The target was a bacterial polymer-forming cytoskeletal protein, possibly a single domain of it.

Target sequence: MDEFTHIINGMDIEGVLNGGDLPVLVDGRFTGEIHAEKVTLGEHGMFVGKLFASSVEISGHFNGELVCDSLNVGSTGKIEGSVKADTLSIDLGAEVMGSIGRCS

Starting minibinder sequence: SNNFKYELAQKFVDKIKKLKGVKLLEAKLEEDEKKEDEKKDIDFNLEVEIPDGKKKIIQKMRFSLKLADMTDKEIEEMYKSIYKIIKNQAKNQ

Backbone model:
């Protein structure tokens, strides 16, 4: 019932991950593309590449292209590159560098 | 001690081979033979063919077993987590 995909600290994965309906938690290193309904990049997570999801929470380091409906960037979160989201919530302390736009 | 880690790797490979729709292409342990100390990193390189809609994709995964920094329980949890990732990805197709 409460299953989710967990990329734990110490993993270094390169490829395309389709998480489907299960939430994806990234606490390790991921390079490539993730497609899922919900993705959380944890405080120790590092993601390089393209992220496509409905709901995204960033507390680690993201570099690349992020496209989602709802984005929440926690106080420890760092984003470099481009972001397209319908709603944005950026906590005090977060760093967002690059371009930010809205999905139409 | 070291046999436990090898046994866990074999158990993990056996579970991957049983997953419906998943074809195991490569599974190997690589030790850093150039390091001189007891704290070797062991890289597990995994390559699987997984369904992605009507097509199949090749997923390449590399994960490090940092023997100086990881307990046997943590190593077991890493194998379990990777298995769940592959299982869920195959299941979502």
């Amino acid at each position: 019932m409460d299953e989710f995909t967990h990329i734990i600290n110490g993993m270094d994965i390169e490829g395309v991950l389709n998480g489907g309906d299960l939430p994806v938690l990234v606490d390790g290193r991921f390079t490539g593309e993730i497609h899922a309904e919900k993705v959380t990049l944890g405080e120790h997570g590092m993601f390089v590449g393209k992220l496509f999801a409905s709901s995204v929470e960033i507390s680690g380091h993201f570099n690349g292209e992020l496209v989602c409906d709802s984005l929440n960037v926690g106080s420890t979160g760092k984003i470099e590159g481009s972001v397209k989201a319908d709603t944005l919530s950026i906590d005090l302390g977060a760093e967002v560098m690059g371009s930010i736009g809205r999905c139409s | 001690s070291n046999n436990f880690k090898y046994e866990l790797a074999q158990k993990f490979v056996d579970k991957i081979k049983k997953l419906k729709g998943v074809k195991l292409l490569e599974a190997k342990l690589e030790e850093d033979e150039k390091k001189e100390d007891e704290k070797k990193d062991i890289d597990f390189n995994l390559e699987v063919e997984i369904p992605d809609g009507k097509k199949k994709i090749i997923q390449k995964m590399r994960f490090s077993l940092k023997l100086a920094d990881m307990t046997d329980k943590e190593i077991e949890e890493m194998y379990k987590s990777i298995y769940k990732i592959i299982k869920n990805q195959a299941k979502n197709q």

All structures and binding changes described here were predicted by computation, and none was measured.

## Mutant 1: S64T

S64T, on strand 3 of the binder, left predicted affinity essentially unchanged. Ser64 only grazed the target's Gly10, as did threonine, which keeps the hydroxyl and adds a methyl group. A hydrogen bond from binder Gln59 to the backbone of target Val16 was lost at no evident cost. The starting design remained the template for the next mutation.

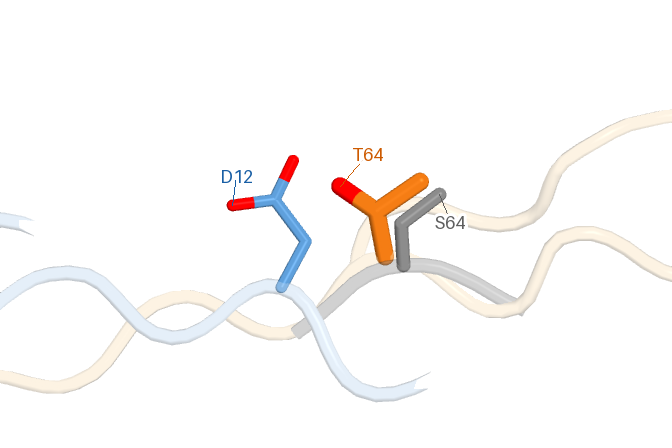
S64T near target Asp12, with the old binder laid onto the new pose, the old side chain gray, the new one orange and the target residue blue. Only one of the repeated predictions is pictured each time, with dashes for its possible hydrogen bonds; a bond that most other predictions lack is treated as absent in the text.

## Mutant 2: S81D

The helix 2 mutation S81D was predicted to impair binding. Ser81 had been in marginal contact with the target's His6, Ile8 and Met11, and the aspartate mutant could not be placed reliably on the target. A carboxylate may be costly to strip of water so near two hydrophobic side chains. The template kept serine.

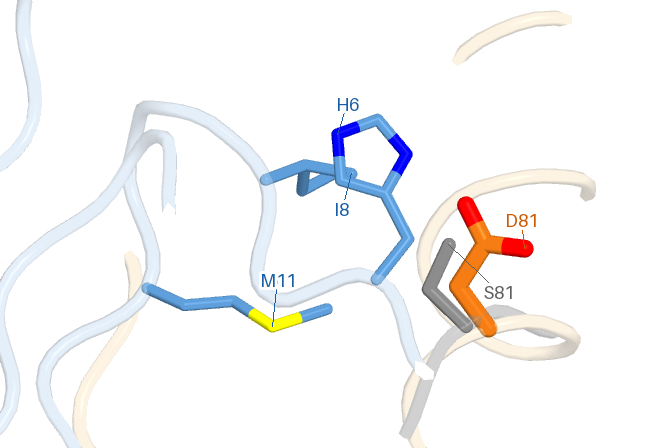
S81D with target His6, Ile8 and Met11.

## Mutant 3: P51I

With P51I, on strand 2, predicted affinity rose sharply. Neither proline nor isoleucine made a persistent contact with the target. Elsewhere, binder Gln89 gained a hydrogen bond to the backbone of target Asn18. Binder Gln59 and Asn92 lost theirs to the backbones of target Val16 and Gly19, respectively, and binder Asn88 came away from target Leu22.

These contacts do not explain so large a gain. Proline lacks an amide hydrogen and suits a strand poorly, whereas β-branched isoleucine suits it well, so the benefit may have come through a more regular binder sheet. P51I became the template.

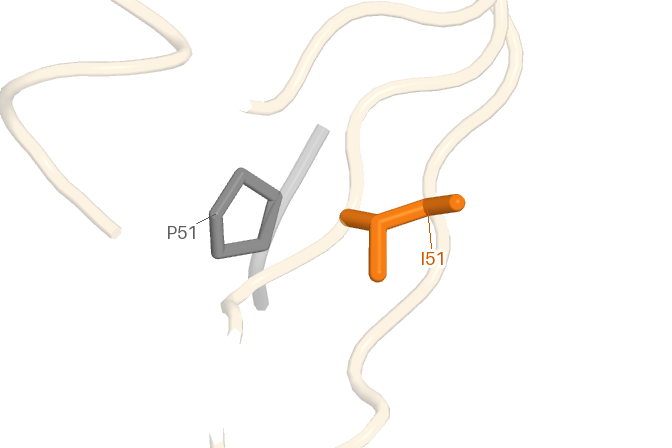
P51I, with no target residue close enough to be drawn.

## Mutant 4: M61Y

M61Y, on strand 3, underperformed the template in silico. Met61 had lightly brushed the target's Ile13, Glu14, Val16 and Leu17. Tyrosine lay against Val16 and Leu17 and formed a hydrogen bond to the Val16 backbone. The added contacts leave the decline unexplained, although a rigid ring may be harder to accommodate here than flexible methionine. The mutation was dropped.

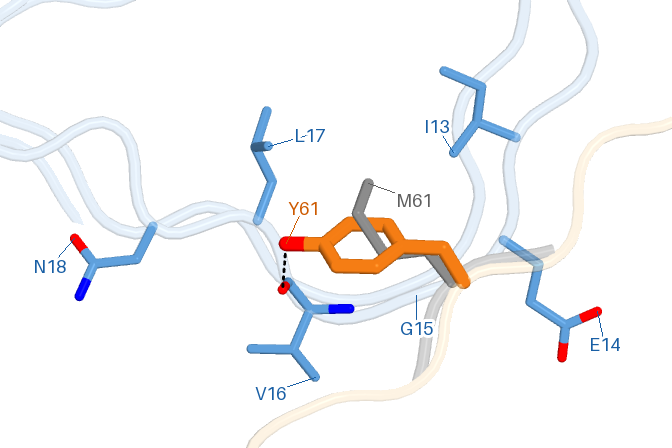
M61Y beside the target segment from Ile13 to Asn18.

## Mutant 5: Q89R

Predicted affinity fell steeply with Q89R, on helix 2. Gln89 had rested against target Leu17 while hydrogen bonding to the backbone of target Asn18, and arginine gave no dependable model of the complex. A neutral amide probably suits this spot because it can satisfy a backbone group without bringing a long, charged side chain up against leucine. Gln89 stayed.

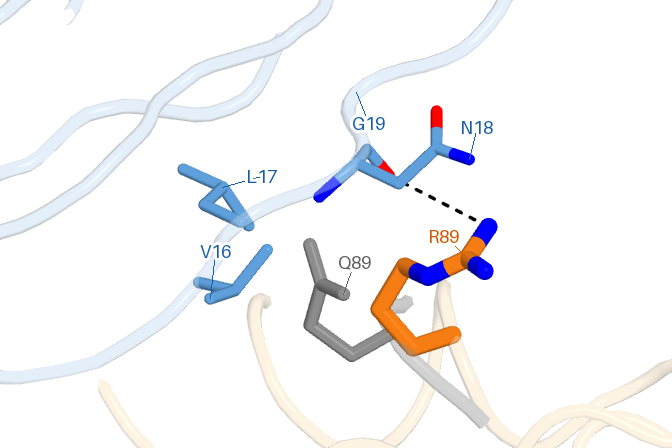
Q89R with target Val16, Leu17, Asn18 and Gly19.

## Mutant 6: R62Y+I85T

R62Y+I85T, on strand 3 and helix 2 respectively, was predicted to impair binding severely. In the template, Arg62 shared a main-chain hydrogen bond with target Glu14, and Ile85 sat against target Met11. The mutant's position on the target was uncertain.

Threonine would offer Met11 less hydrophobic surface. Tyrosine could in principle keep the main-chain bond, but would remove a positive charge near the target's acidic Asp12 and Glu14. Neither mutation was tested alone, so the loss could not be assigned to either, and both were discarded.

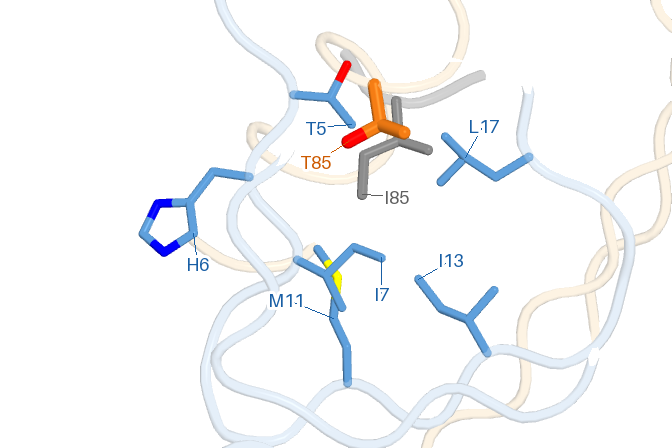
I85T with target Thr5, His6, Ile7, Met11, Ile13 and Leu17.

## Mutant 7: F63S

Predicted affinity fell with F63S, on strand 3. The Phe63 ring had covered the target's Met11 and Ile13, whereas serine only skimmed target Gly10, and the binder shifted. The main-chain hydrogen bonds from binder Arg62 to target Glu14 and from binder Ser64 to target Asp12 disappeared, along with binder Met78's contact with Gly10.

In the new position, binder Lys60 paired with the Glu14 backbone, binder Gln59 bonded to the backbone of target Val16, and binder Met61 met Ile13. This suggested that the ring helped hold the strands in register. The template was unchanged.

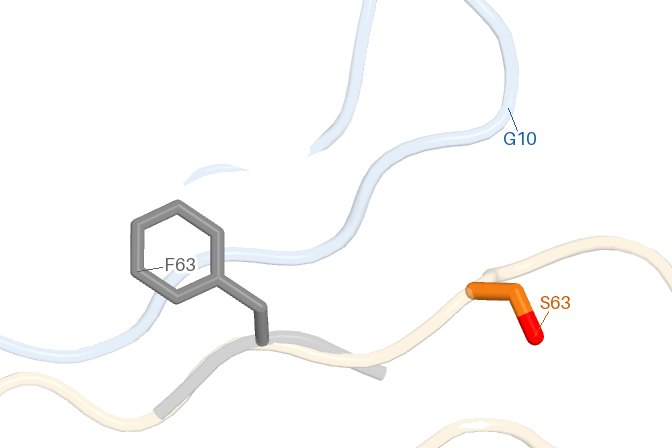
F63S near target Gly10, with the old binder laid onto the new pose.

## Mutant 8: F63L

F63L underperformed by a wide margin in silico. Leucine scarcely reached target Met11 and lost the contact with target Ile13, which binder Met61 took up. Although hydrophobic, leucine brought a larger decline than serine had, a difference the contacts do not explain. The site appeared to depend on phenylalanine's particular shape more than on hydrophobicity alone, and Phe63 was retained.

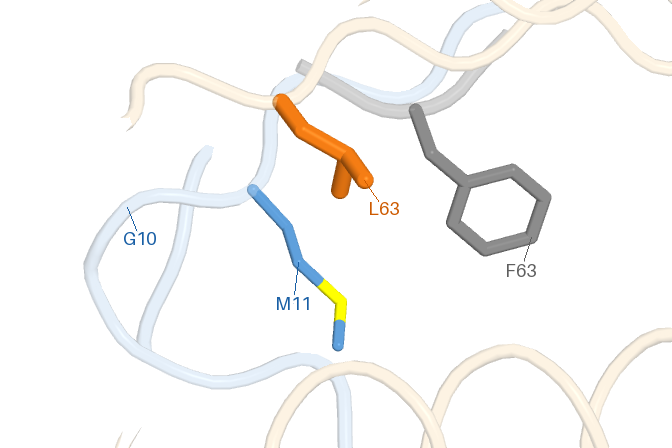
F63L near target Gly10 and Met11, with the old binder laid onto the new pose.

## Mutant 9: L65M

L65M, farther along strand 3, was predicted to impair binding. Both leucine and methionine lay against target Met11, so the contacts gave no clear cause. Methionine is more flexible and may give up more freedom to fill the same space than branched leucine does. The template kept Leu65.

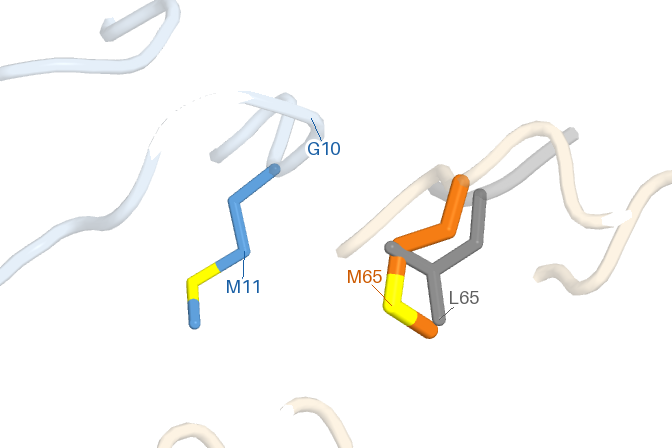
L65M with target Gly10 and Met11.

## Mutant 10: L65T

The L65T mutant underperformed in silico. Leucine's packing against target Met11 gave way to glancing contacts with the target's Gly10, Met11 and Asp12. Binder Met78 also came off Gly10, while binder Gln59 regained its hydrogen bond to the backbone of target Val16. Threonine favors strands, but was probably too short and polar to fit Met11 as leucine did. It was not carried forward.

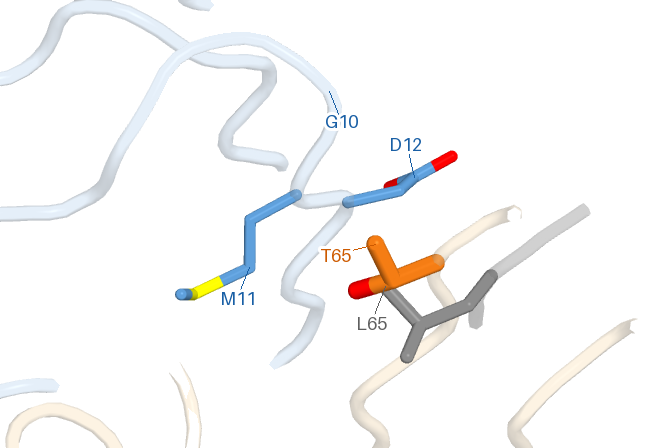
L65T with target Gly10, Met11 and Asp12.

## Mutant 11: M70R

M70R, in the loop after strand 3, was predicted to improve binding. Methionine had only grazed target Gly10, whereas arginine made a hydrogen bond to the backbone of target Asn9. A long side chain tipped with hydrogen-bond donors plausibly suits a target loop with available carbonyls.

Elsewhere, binder Gln59 bonded to the backbone of target Val16, binder Arg62 formed a salt bridge with target Glu14, and binder Ser81 settled against target Met11. The template became P51I+M70R.

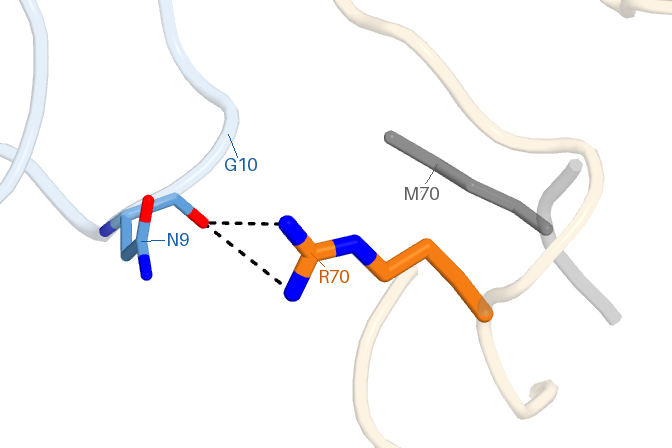
M70R with target Asn9 and Gly10.

## Mutant 12: S64T

On the new template, S64T made no appreciable difference to predicted affinity. Serine and threonine formed the same main-chain hydrogen bond with target Asp12, although binder Met78 lost contact with target Met11. Both tests of this mutation were consistent with a side chain that contributes little directly. Ser64 remained.

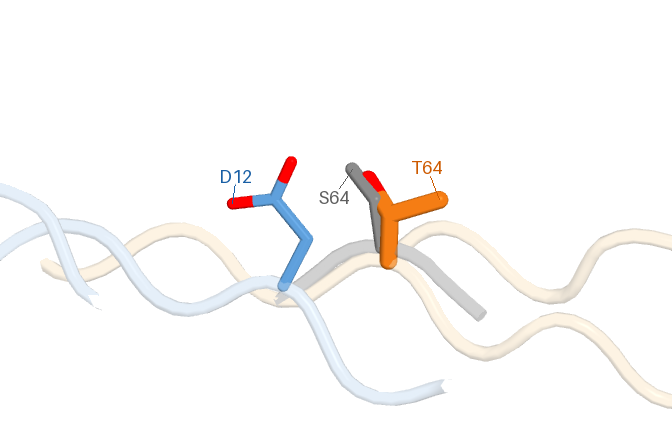
S64T with target Asp12.

## Mutant 13: F63W

F63W caused a large fall in predicted affinity. Tryptophan contacted target Ile13 as phenylalanine had, but binder Gln59 no longer lay against target Val16, nor binder Ser81 against target Met11. The larger ring may have wedged the surfaces apart. Together with the serine and leucine results, this pointed to a site closely fitted to phenylalanine, which the template kept.

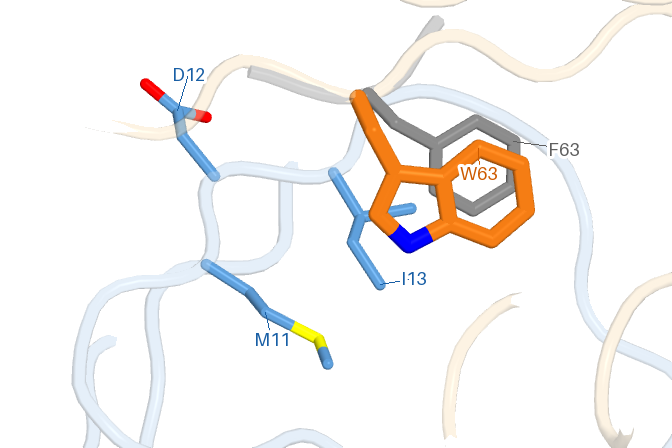
F63W with target Met11, Asp12 and Ile13.

## Mutant 14: M78L

On helix 2, M78L underperformed the template in silico. Met78 had spanned the target's Ile8, Gly10 and Met11, and leucine failed to reach Met11. Also lost were binder Arg62's salt bridge to target Glu14, binder Arg70's bond to target Asn9, and binder Ser81's contact with Met11.

Ser81 met Ile8 instead, and binder Gln59 gained a hydrogen bond to target Asn18. Methionine's longer, unbranched chain probably followed this target loop better. The mutation was set aside.

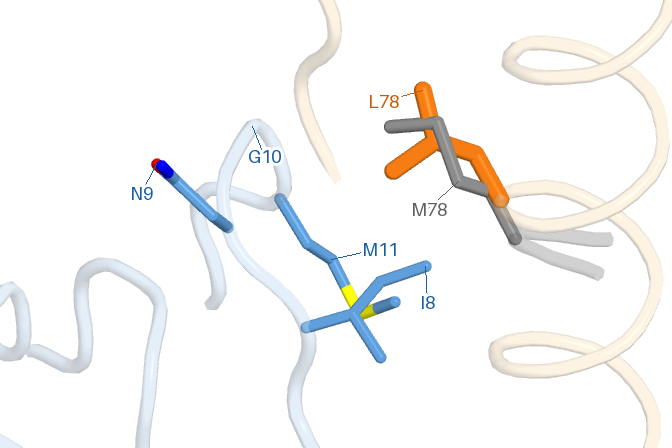
M78L with target Ile8, Asn9, Gly10 and Met11.

## Mutant 15: I82T+N92L

I82T+N92L, both on helix 2, outperformed the template in silico. Ile82 had pressed against target Met11, which the smaller threonine hardly reached. Conversely, Asn92 had only brushed target Asn18, and leucine made full contact with it. Added packing near the helix end may have outweighed the loss at position 82, but neither mutation was isolated, so neither could take the credit. Both entered the template.

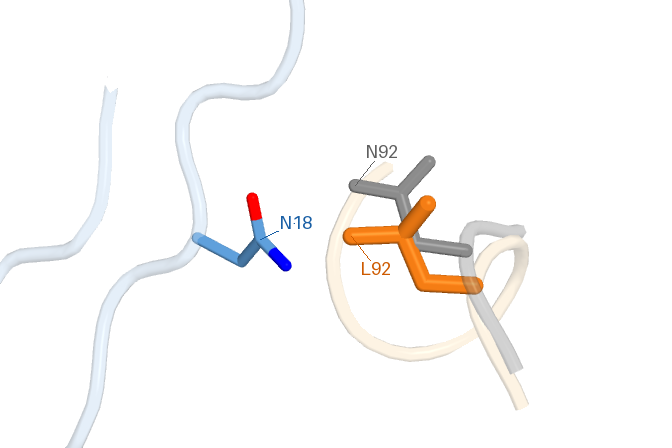
N92L with target Asn18.

## Mutant 16: K28E

Predicted affinity held about level with K28E, on strand 1. Neither lysine nor glutamate had a lasting contact with the target, which probably explains why the charge reversal was tolerated. Binder Ile85 lost its contact with target Leu17 without a clear penalty. The template kept Lys28.

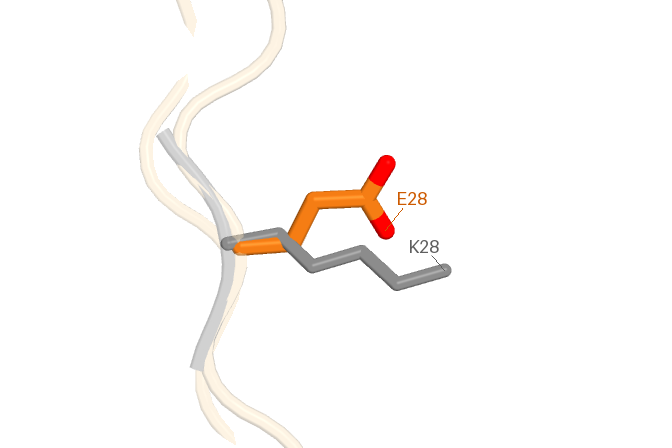
K28E, with no target residue near enough to be shown.

## The resulting design

The best design was P51I+M70R+I82T+N92L. It far outperformed the starting design in silico, and its interface was predicted with confidence.

Final sequence: SNNFKYELAQKFVDKIKKLKGVKLLEAKLEEDEKKEDEKKDIDFNLEVEIIDGKKKIIQKMRFSLKLADRTDKEIEEMYKSTYKIIKNQAKLQ

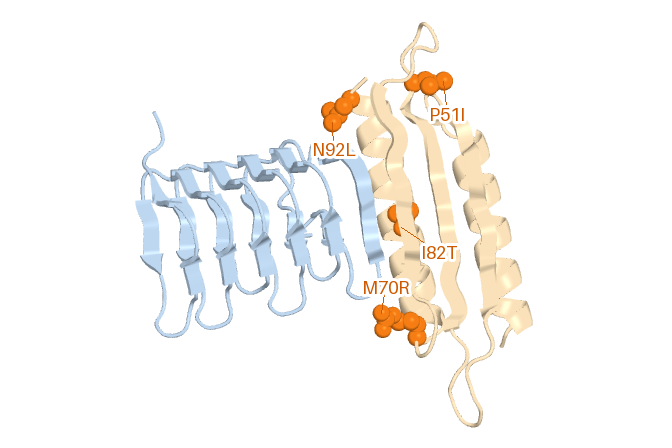
The whole final complex, with the target pale blue, the binder pale orange and the side chains that differ from the start shown as orange spheres.

## What the predictions favored

The predictions favored a binder strand paired with the target's backbone, with binder Arg62, Ser64 and Lys66 bonded to target Glu14, Asp12 and Gly10, respectively. Position 64 accepted serine or threonine, and the positive charge at 62 complemented Glu14.

Beside this pairing, they favored closely fitted hydrophobic side chains: binder Phe63 on target Ile13, binder Leu65 on target Met11, and binder Met78 across target Ile8, Gly10 and Met11. Binder Ile85 covered target Thr5 and Leu17, and binder Leu92 lay on target Asn18, though both positions were changed only in double mutants.

Polar side chains secured the target's backbone around this core. Binder Gln59, Arg70, Ser81 and Gln89 reached target Val16, Asn9, His6 and Asn18, respectively. Binder Lys84 bonded to the backbone of target Phe4 and formed a salt bridge with target Glu3. Away from the interface, isoleucine was strongly preferred to proline at binder position 51.

The predictions argued against aspartate at binder position 81, arginine at 89, tyrosine at 61 and the R62Y+I85T pair. They also disfavored every replacement tried for Phe63, Leu65 and Met78, where even conservative hydrophobic swaps lowered predicted affinity.